# A nanobody on a DUF5655 domain: reading an interface one replacement at a time

The target is a DUF5655 domain-containing protein from Eubacteriales, and the binder is a nanobody. Every structure and every outcome described here comes from a computer model; none was measured in a laboratory. Residues are numbered sequentially along each chain as shown, not by an antibody scheme.

Target sequence: MDVLRFFDRRPRELELYQAFAAKVLAARPDTHIRVLKSQITLENRHGFAFVSLPRRKVGEPSVVVSIGLPYRISSPRIWMAVEPYPNRWTHHLLLSDETQLDAELMGWITEAAAFAAAK

Starting binder sequence: EVQLVESGGGLVQPGGSLRLSCAASGVTFSTFLMGWFRQAPGKGREFVATHVRLVSRSRTNYADSVKGRFTISRDNAGNSVYLQMNSLRAEDTAVYYCLFRPLYGSSGYRTTGYWGQGTQVTVSS

## 1. Serine 106 to glycine

Ser106 sits in CDR3, the binder's longest loop at this interface. In the starting design, which is the first current lead, it only grazes the target's Asp2 and Val35. Once the glycine variant is considered, binding to the target is expected to decrease relative to the current lead, which stays in place. The model does not settle on a reliable placement for the variant, so there are no new contacts to read. One plausible reason is that glycine, lacking a side chain, makes the loop more flexible.

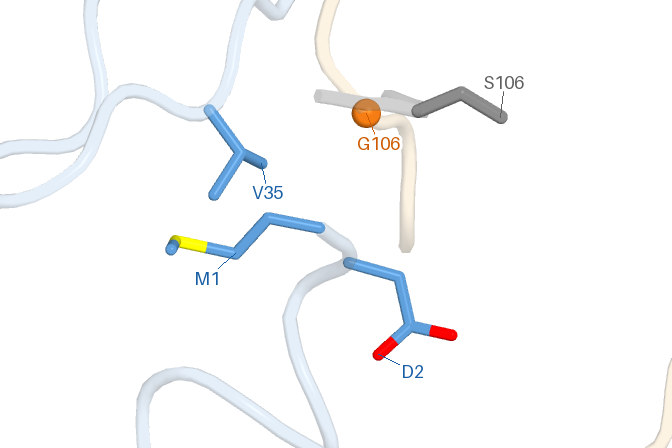
Serine 106 to glycine, with the old side chain in gray, the new residue in orange and the target's Met1, Asp2 and Val35 in blue. The close-ups each come from a single predicted structure, whose polar contacts are dashed; the text counts only contacts that most of the models share.

## 2. Valine 52 to asparagine

Val52 is in CDR2, where it rests against Ala22 on a helix of the target. If asparagine is introduced here, the predicted verdict for binding is severe impairment, and the current lead keeps its valine. Again the model offers no dependable pose. The likely problem is polarity: asparagine brings an amide to a spot where valine met a small, nonpolar alanine.

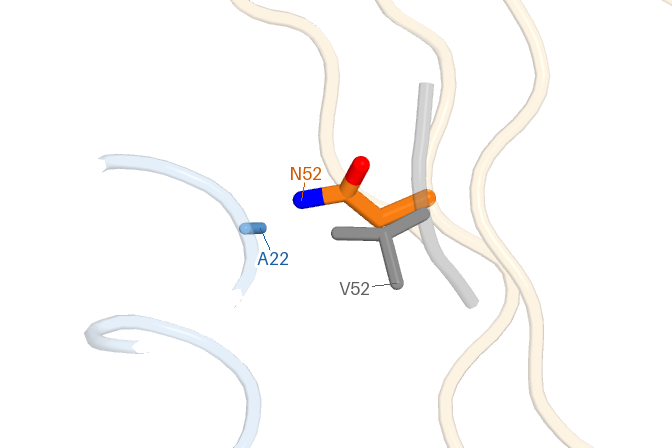
Valine 52 to asparagine, beside the target's Ala22.

## 3. Phenylalanine 32 to leucine, arginine 101 to phenylalanine, threonine 111 to valine

This variant carries three replacements. Phe32, in CDR1, has no lasting contact with the target. Arg101, in CDR3, lies against the target's Leu25, and its side chain hydrogen-bonds to the backbone of Thr31. Thr111, also in CDR3, pairs backbone to backbone with Ile33 on a target strand and adds a side-chain hydrogen bond to that residue's backbone.

In comparison to the current lead, the triple variant shows a large predicted gain in affinity for the target. All three replacements are carried forward.

Leu32 now rests on the target's Gln18, and Phe101 covers Leu25 and Ile33. Val111 keeps the backbone pairing but gives up the side-chain hydrogen bond. Nearby, Val55 gains contact with Glu15, while Thr50 loses Ala26. The gain probably reflects more nonpolar surface facing nonpolar target residues, though the trial cannot say how much each replacement contributes.

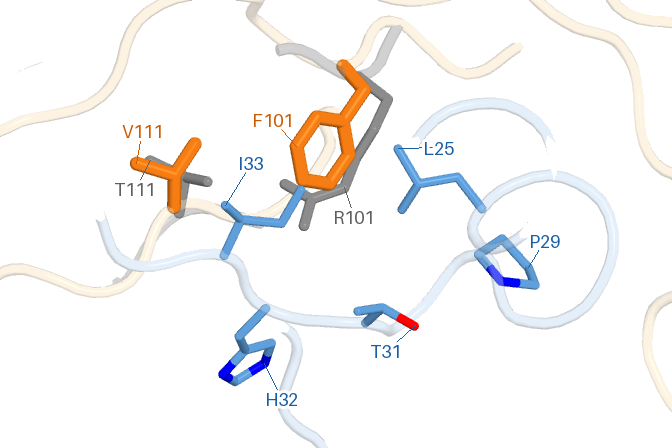
Arginine 101 to phenylalanine and threonine 111 to valine, near the target's Leu25, Pro29, Thr31, His32 and Ile33.

## 4. Leucine 33 to histidine, tyrosine 109 to leucine, arginine 110 to glycine

Leu33, in CDR1, packs against the target's Ala22. Tyr109, in CDR3, brushes Ile33 and Arg34. Its neighbor Arg110 does more: it lies along His32 and Arg34 and forms a salt bridge with Glu43, despite sitting close to the like-charged Arg34.

Computed against the current lead, the outcome is strongly negative for binding, and none of the three is kept. No trustworthy pose emerges. Removing the arginine side chain would abolish the charge pair with Glu43, which may matter, but the three replacements cannot be separated here.

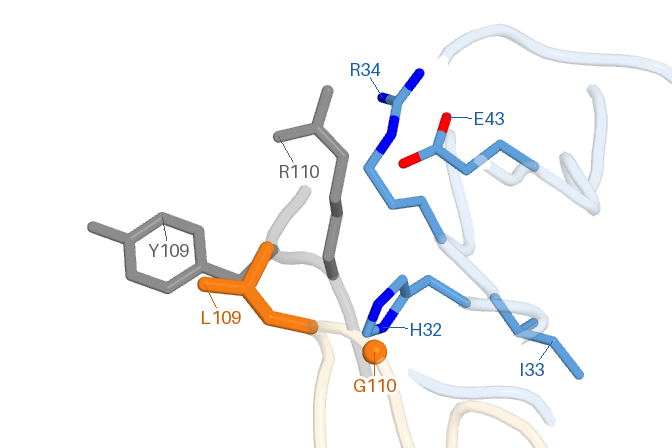
Arginine 110 to glycine and tyrosine 109 to leucine, near the target's His32, Ile33, Arg34 and Glu43.

## 5. Tyrosine 109 to leucine

Here one replacement from the previous variant is tried alone. Tyr109 still only brushes the target's Ile33 and Arg34. Of the two, the current lead and the leucine variant, the better predicted binder is neither; they come out about level, and the lead keeps its tyrosine. Leu109 grazes the same two residues, so little appears to depend on this side chain. By inference, the previous loss came from the changes at 33 and 110, or from the combination.

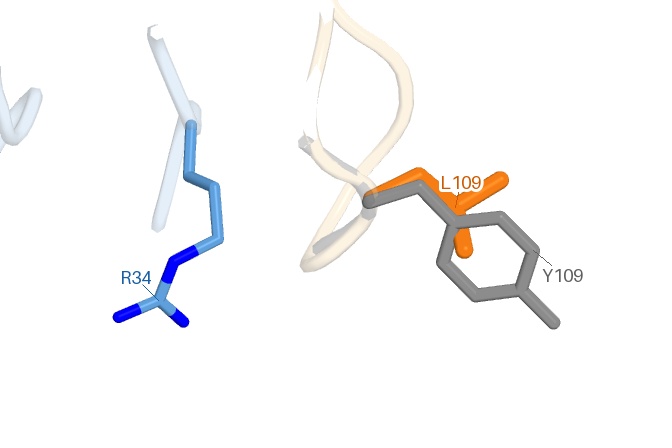
Tyrosine 109 to leucine, near the target's Arg34.

## 6. Leucine 54 to glutamate

Leu54, in CDR2, packs against Glu15, Gln18 and Ala19 along a target helix. Bottom line on glutamate at this position: poorer predicted binding, so leucine stays.

Glu54 still touches Glu15 but loses Gln18 and Ala19, and it now lies near two residues of its own charge, Glu15 and Glu98. Around it, Val52 lets go of Ala22 and the backbone of Val55 loses its hydrogen bond to Gln18. Repulsion between negative charges is the likely reason.

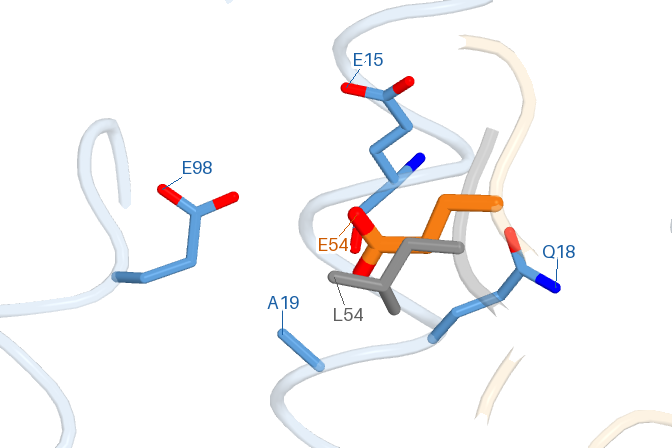
Leucine 54 to glutamate, near the target's Glu15, Gln18, Ala19 and Glu98.

## 7. Valine 55 to asparagine, leucine 103 to tyrosine, glycine 105 to threonine

Val55, in CDR2, packs against the target's Leu14 and Glu15, and its backbone hydrogen-bonds to Gln18. Leu103, in CDR3, also rests on Gln18, while Gly105, two positions along, just reaches Asp2.

Once this triple variant is considered, binding is expected to decrease greatly relative to the current lead, which remains unchanged. The model finds no pose it can rely on. A polar asparagine facing Leu14 is one possible cause, and added bulk at 103 and 105 is another; nothing here decides between them.

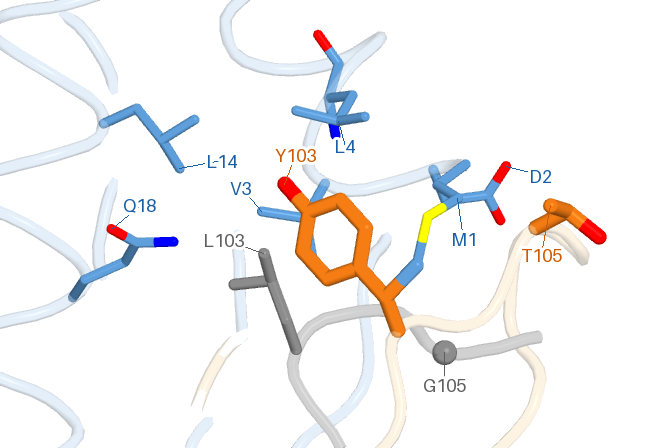
Leucine 103 to tyrosine and glycine 105 to threonine, near the target's Met1, Asp2, Val3, Leu4, Leu14 and Gln18.

## 8. Arginine 59 to asparagine, serine 107 to tyrosine, valine 111 to tryptophan

Arg59, in CDR2, packs on the target's Glu98 and forms a salt bridge with it. Ser107, in CDR3, barely reaches Val35. Val111 contributes the backbone pairing with Ile33.

If these three are introduced together, the predicted verdict for binding is severe impairment, and none is adopted. Yet the picture shows plenty of new contact. Tyr107 packs on Met1, Val35, Leu36 and Lys37 and pairs with the backbone of Met1, while Trp111 keeps its pairing and now packs on Ile33. Asn59, however, has no lasting contact. The lost charge pair with Glu98 may outweigh the gains, but the contacts do not settle it.

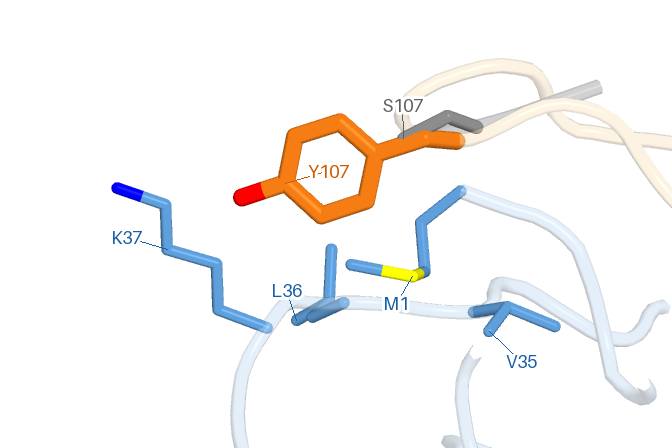
Serine 107 to tyrosine, near the target's Met1, Val35, Leu36 and Lys37.

## 9. Valine 55 to lysine

Val55 is now changed alone, from the same starting contacts: Leu14, Glu15 and the backbone hydrogen bond to Gln18. In comparison to the current lead, the lysine variant shows a large predicted loss of affinity for the target, and valine stays.

Lys55 holds no steady contact at all, not even a salt bridge with nearby Glu15. Its neighbors loosen too: Val52 loses Ala22, and Leu54 loses Glu15 and Ala19. A charged side chain is probably a poor match for a place where valine met the nonpolar Leu14.

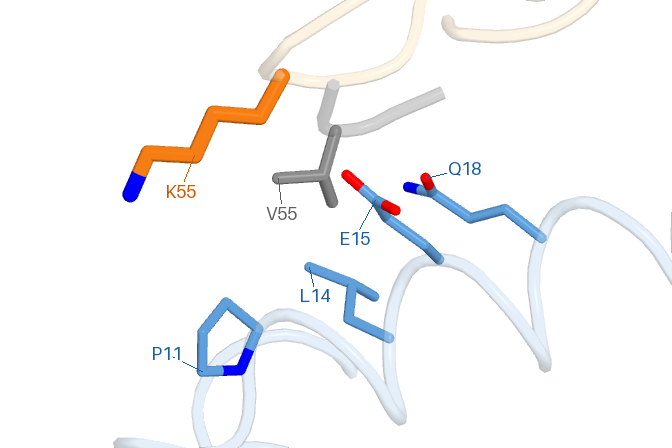
Valine 55 to lysine, near the target's Pro11, Leu14, Glu15 and Gln18.

## 10. Threonine 112 to serine

Thr112, near the end of CDR3, lightly touches the target's Thr31 and His32. Computed against the current lead, the serine variant's outcome is positive for binding, a plain gain, and the replacement is carried forward.

Ser112 now hydrogen-bonds to His32, and the backbone of Gly105 picks up a hydrogen bond to Asp2. Serine keeps the hydroxyl but drops a methyl group, and the smaller side chain may fit better against the histidine.

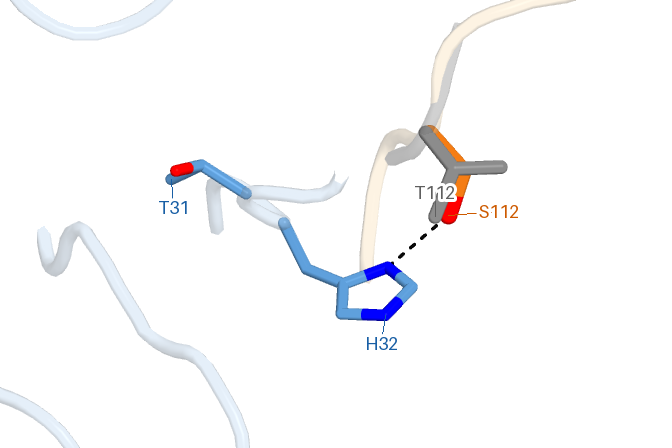
Threonine 112 to serine, near the target's Thr31 and His32.

## 11. Arginine 57 to leucine, leucine 99 to isoleucine, leucine 103 to phenylalanine

Arg57, in CDR2, forms a salt bridge with the target's Glu98. Leu99, at the start of CDR3, skims Pro29, and Leu103 packs on Gln18.

Of the two, the current lead and this variant, the better predicted binder is the current lead, by a wide margin. Ile99 and Phe103 touch the same residues as before, but Leu57 only grazes Glu15. The backbones of Arg53 and Val55 lose their hydrogen bonds to Gln18, and that of Gly105 loses its bond to Asp2. Losing the positive charge opposite Glu98 is a reasonable suspect, though not an isolated one.

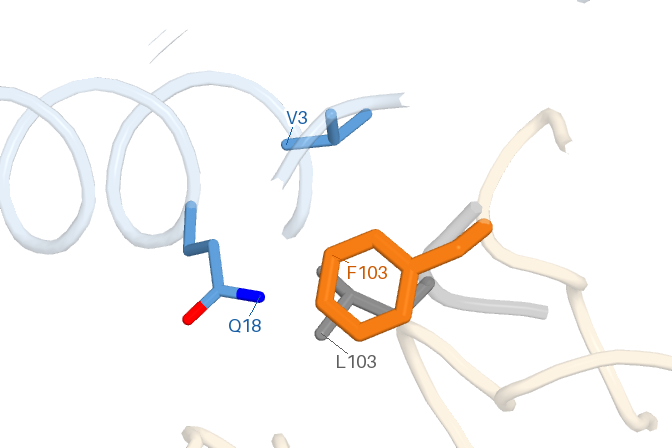
Leucine 103 to phenylalanine, near the target's Val3 and Gln18.

## 12. Leucine 32 to aspartate, leucine 33 to tyrosine, arginine 53 to lysine

Two neighbors in CDR1 change along with one CDR2 residue. Leu32 packs on the target's Gln18, Leu33 on Ala22, and the backbone of Arg53 hydrogen-bonds to Gln18.

Bottom line on this trio: much poorer predicted binding, and the current lead stands. Tyr33 covers both Ala22 and Leu25, but Asp32 and Lys53 have no lasting contact. Val55 also loses Glu15 and its hydrogen bond to Gln18. A likely contributor is the charged aspartate replacing a nonpolar leucine, although the trial does not single it out.

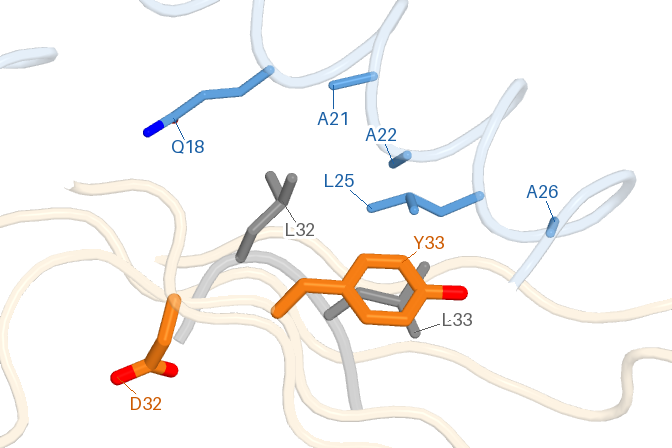
Leucine 33 to tyrosine and leucine 32 to aspartate, near the target's Gln18, Ala21, Ala22, Leu25 and Ala26.

## 13. Leucine 54 to arginine

Leu54 returns, this time with the opposite charge from the earlier glutamate. It still packs on the target's Glu15, Gln18 and Ala19. Once the arginine variant is considered, binding is expected to decrease greatly relative to the current lead, so leucine remains.

Arg54 keeps Gln18 and Ala19 and even gains a salt bridge with Glu98. Elsewhere, Val55 loses Glu15 and its backbone hydrogen bond to Gln18, and Tyr104 loses Met1. Since either charge lowers predicted binding, this position probably favors a nonpolar side chain, and one new salt bridge does not compensate.

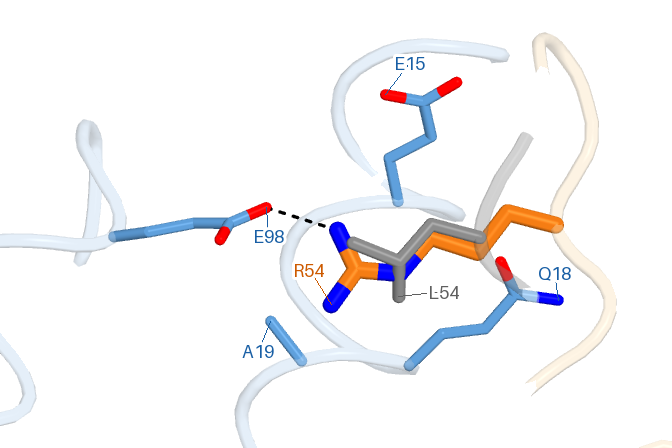
Leucine 54 to arginine, near the target's Glu15, Gln18, Ala19 and Glu98.

## 14. Valine 55 to aspartate, tyrosine 104 to leucine, serine 112 to threonine

Val55 has its familiar contacts with Leu14, Glu15 and Gln18. Tyr104, in CDR3, packs on the target's Met1, Val3 and Leu4. Ser112 holds the hydrogen bond to His32, and the change to threonine restores the original residue.

If all three are introduced, the predicted verdict for binding is severe impairment, and none is kept. Asp55 has no steady contact, Leu104 touches Asp2 and Leu4 instead, and Thr112 packs on His32 without the hydrogen bond. The salt bridge from Arg57 to Glu98 disappears as well. Aspartate beside the target's Glu15 would be unfavorable by charge, but the loss cannot be divided among the three.

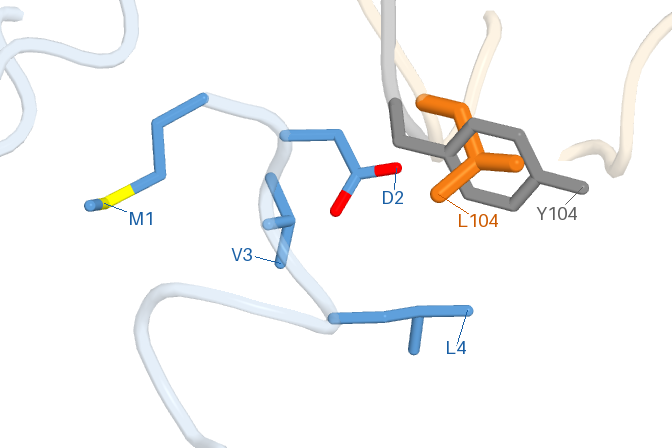
Tyrosine 104 to leucine, near the target's Met1, Asp2, Val3 and Leu4.

## 15. Leucine 32 to phenylalanine

This variant restores the starting residue at position 32, where Leu32 packs on the target's Gln18. In comparison to the current lead, it shows a large predicted loss of affinity for the target, so leucine stays.

Phe32 has no lasting contact. Val52 loses Ala22, the backbone of Arg53 loses its hydrogen bond to Gln18, and Leu54 loses Ala19. The bulkier aromatic ring may disturb the packing around it. Within this lead, then, leucine 32 matters in its own right.

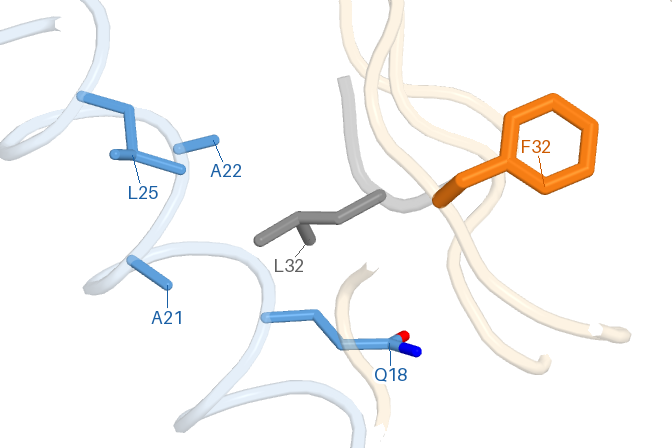
Leucine 32 to phenylalanine, near the target's Gln18, Ala21, Ala22 and Leu25.

## 16. Serine 56 to lysine, leucine 103 to isoleucine, arginine 110 to lysine

Ser56, in CDR2, hydrogen-bonds to the target's Glu15. Leu103 packs on Gln18. Arg110 packs on His32 and Arg34, hydrogen-bonds to His32, and reaches the backbone of Asn44 through its side chain.

Computed against the current lead, the outcome is strongly negative for binding, and the lead is unchanged. Ile103 still packs on Gln18, but Lys56 only skims Glu15. Lys110 keeps His32, loses both hydrogen bonds and sits near the like-charged Arg34. Lysine has fewer hydrogen-bonding groups than arginine, which may explain part of the loss.

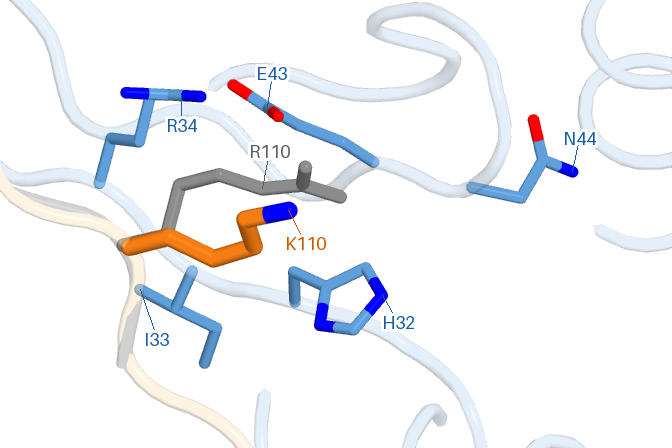
Arginine 110 to lysine, near the target's His32, Ile33, Arg34, Glu43 and Asn44.

## The best design

The overall best is the variant from trial 10. It differs from the start by leucine 32, phenylalanine 101, valine 111 and serine 112, and it is predicted to bind far better than the starting design.

Final binder sequence: EVQLVESGGGLVQPGGSLRLSCAASGVTFSTLLMGWFRQAPGKGREFVATHVRLVSRSRTNYADSVKGRFTISRDNAGNSVYLQMNSLRAEDTAVYYCLFFPLYGSSGYRVSGYWGQGTQVTVSS

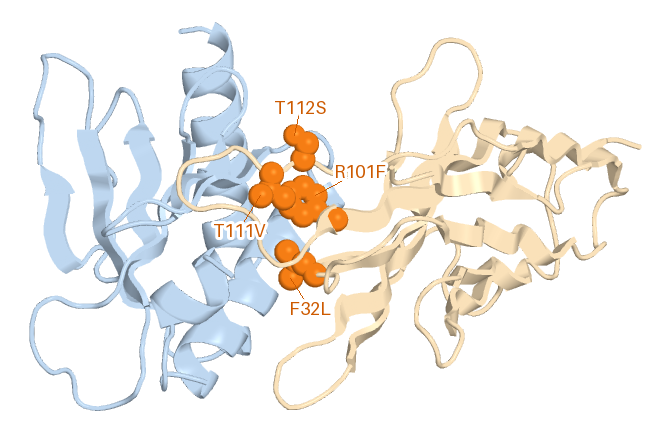
The whole final complex, with the target in pale blue, the binder in pale orange and the side chains that differ from the start as orange spheres.

## What this target wants from a binder

The predictions favor a nonpolar CDR1 and CDR2 surface against the target helix that carries Leu14, Glu15, Gln18, Ala19 and Ala22. Valine at 52, leucine at 54 and leucine at 32 are each supported by single replacements that lower predicted binding: asparagine at 52, either charge at 54, phenylalanine at 32. Valine at 55 is supported by the lysine trial, and the asparagine and aspartate combinations agree. Leucine 33 looks similar, but was only changed in company.

Around this nonpolar patch, positive charge appears useful at the edge. Arg57 and Arg59 both meet Glu98, and variants losing either one fare much worse, though always alongside other changes. Arg110 likewise seems to suit the target strand near His32, with the same caution.

In CDR3, phenylalanine 101 and valine 111 arrived together with leucine 32, so their separate worth is unknown. Serine 112 has clearer support as a small hydroxyl residue beside His32. Serine 106 is best not loosened to glycine, while position 109 accepts tyrosine or leucine equally.

What to avoid, then, is a polar or charged side chain in the nonpolar patch, even one that finds a partner. Arginine 54 gained a salt bridge and the tyrosine 107 variant gained broad contact, yet both are predicted to bind much worse. New contacts are worth weighing against those lost nearby.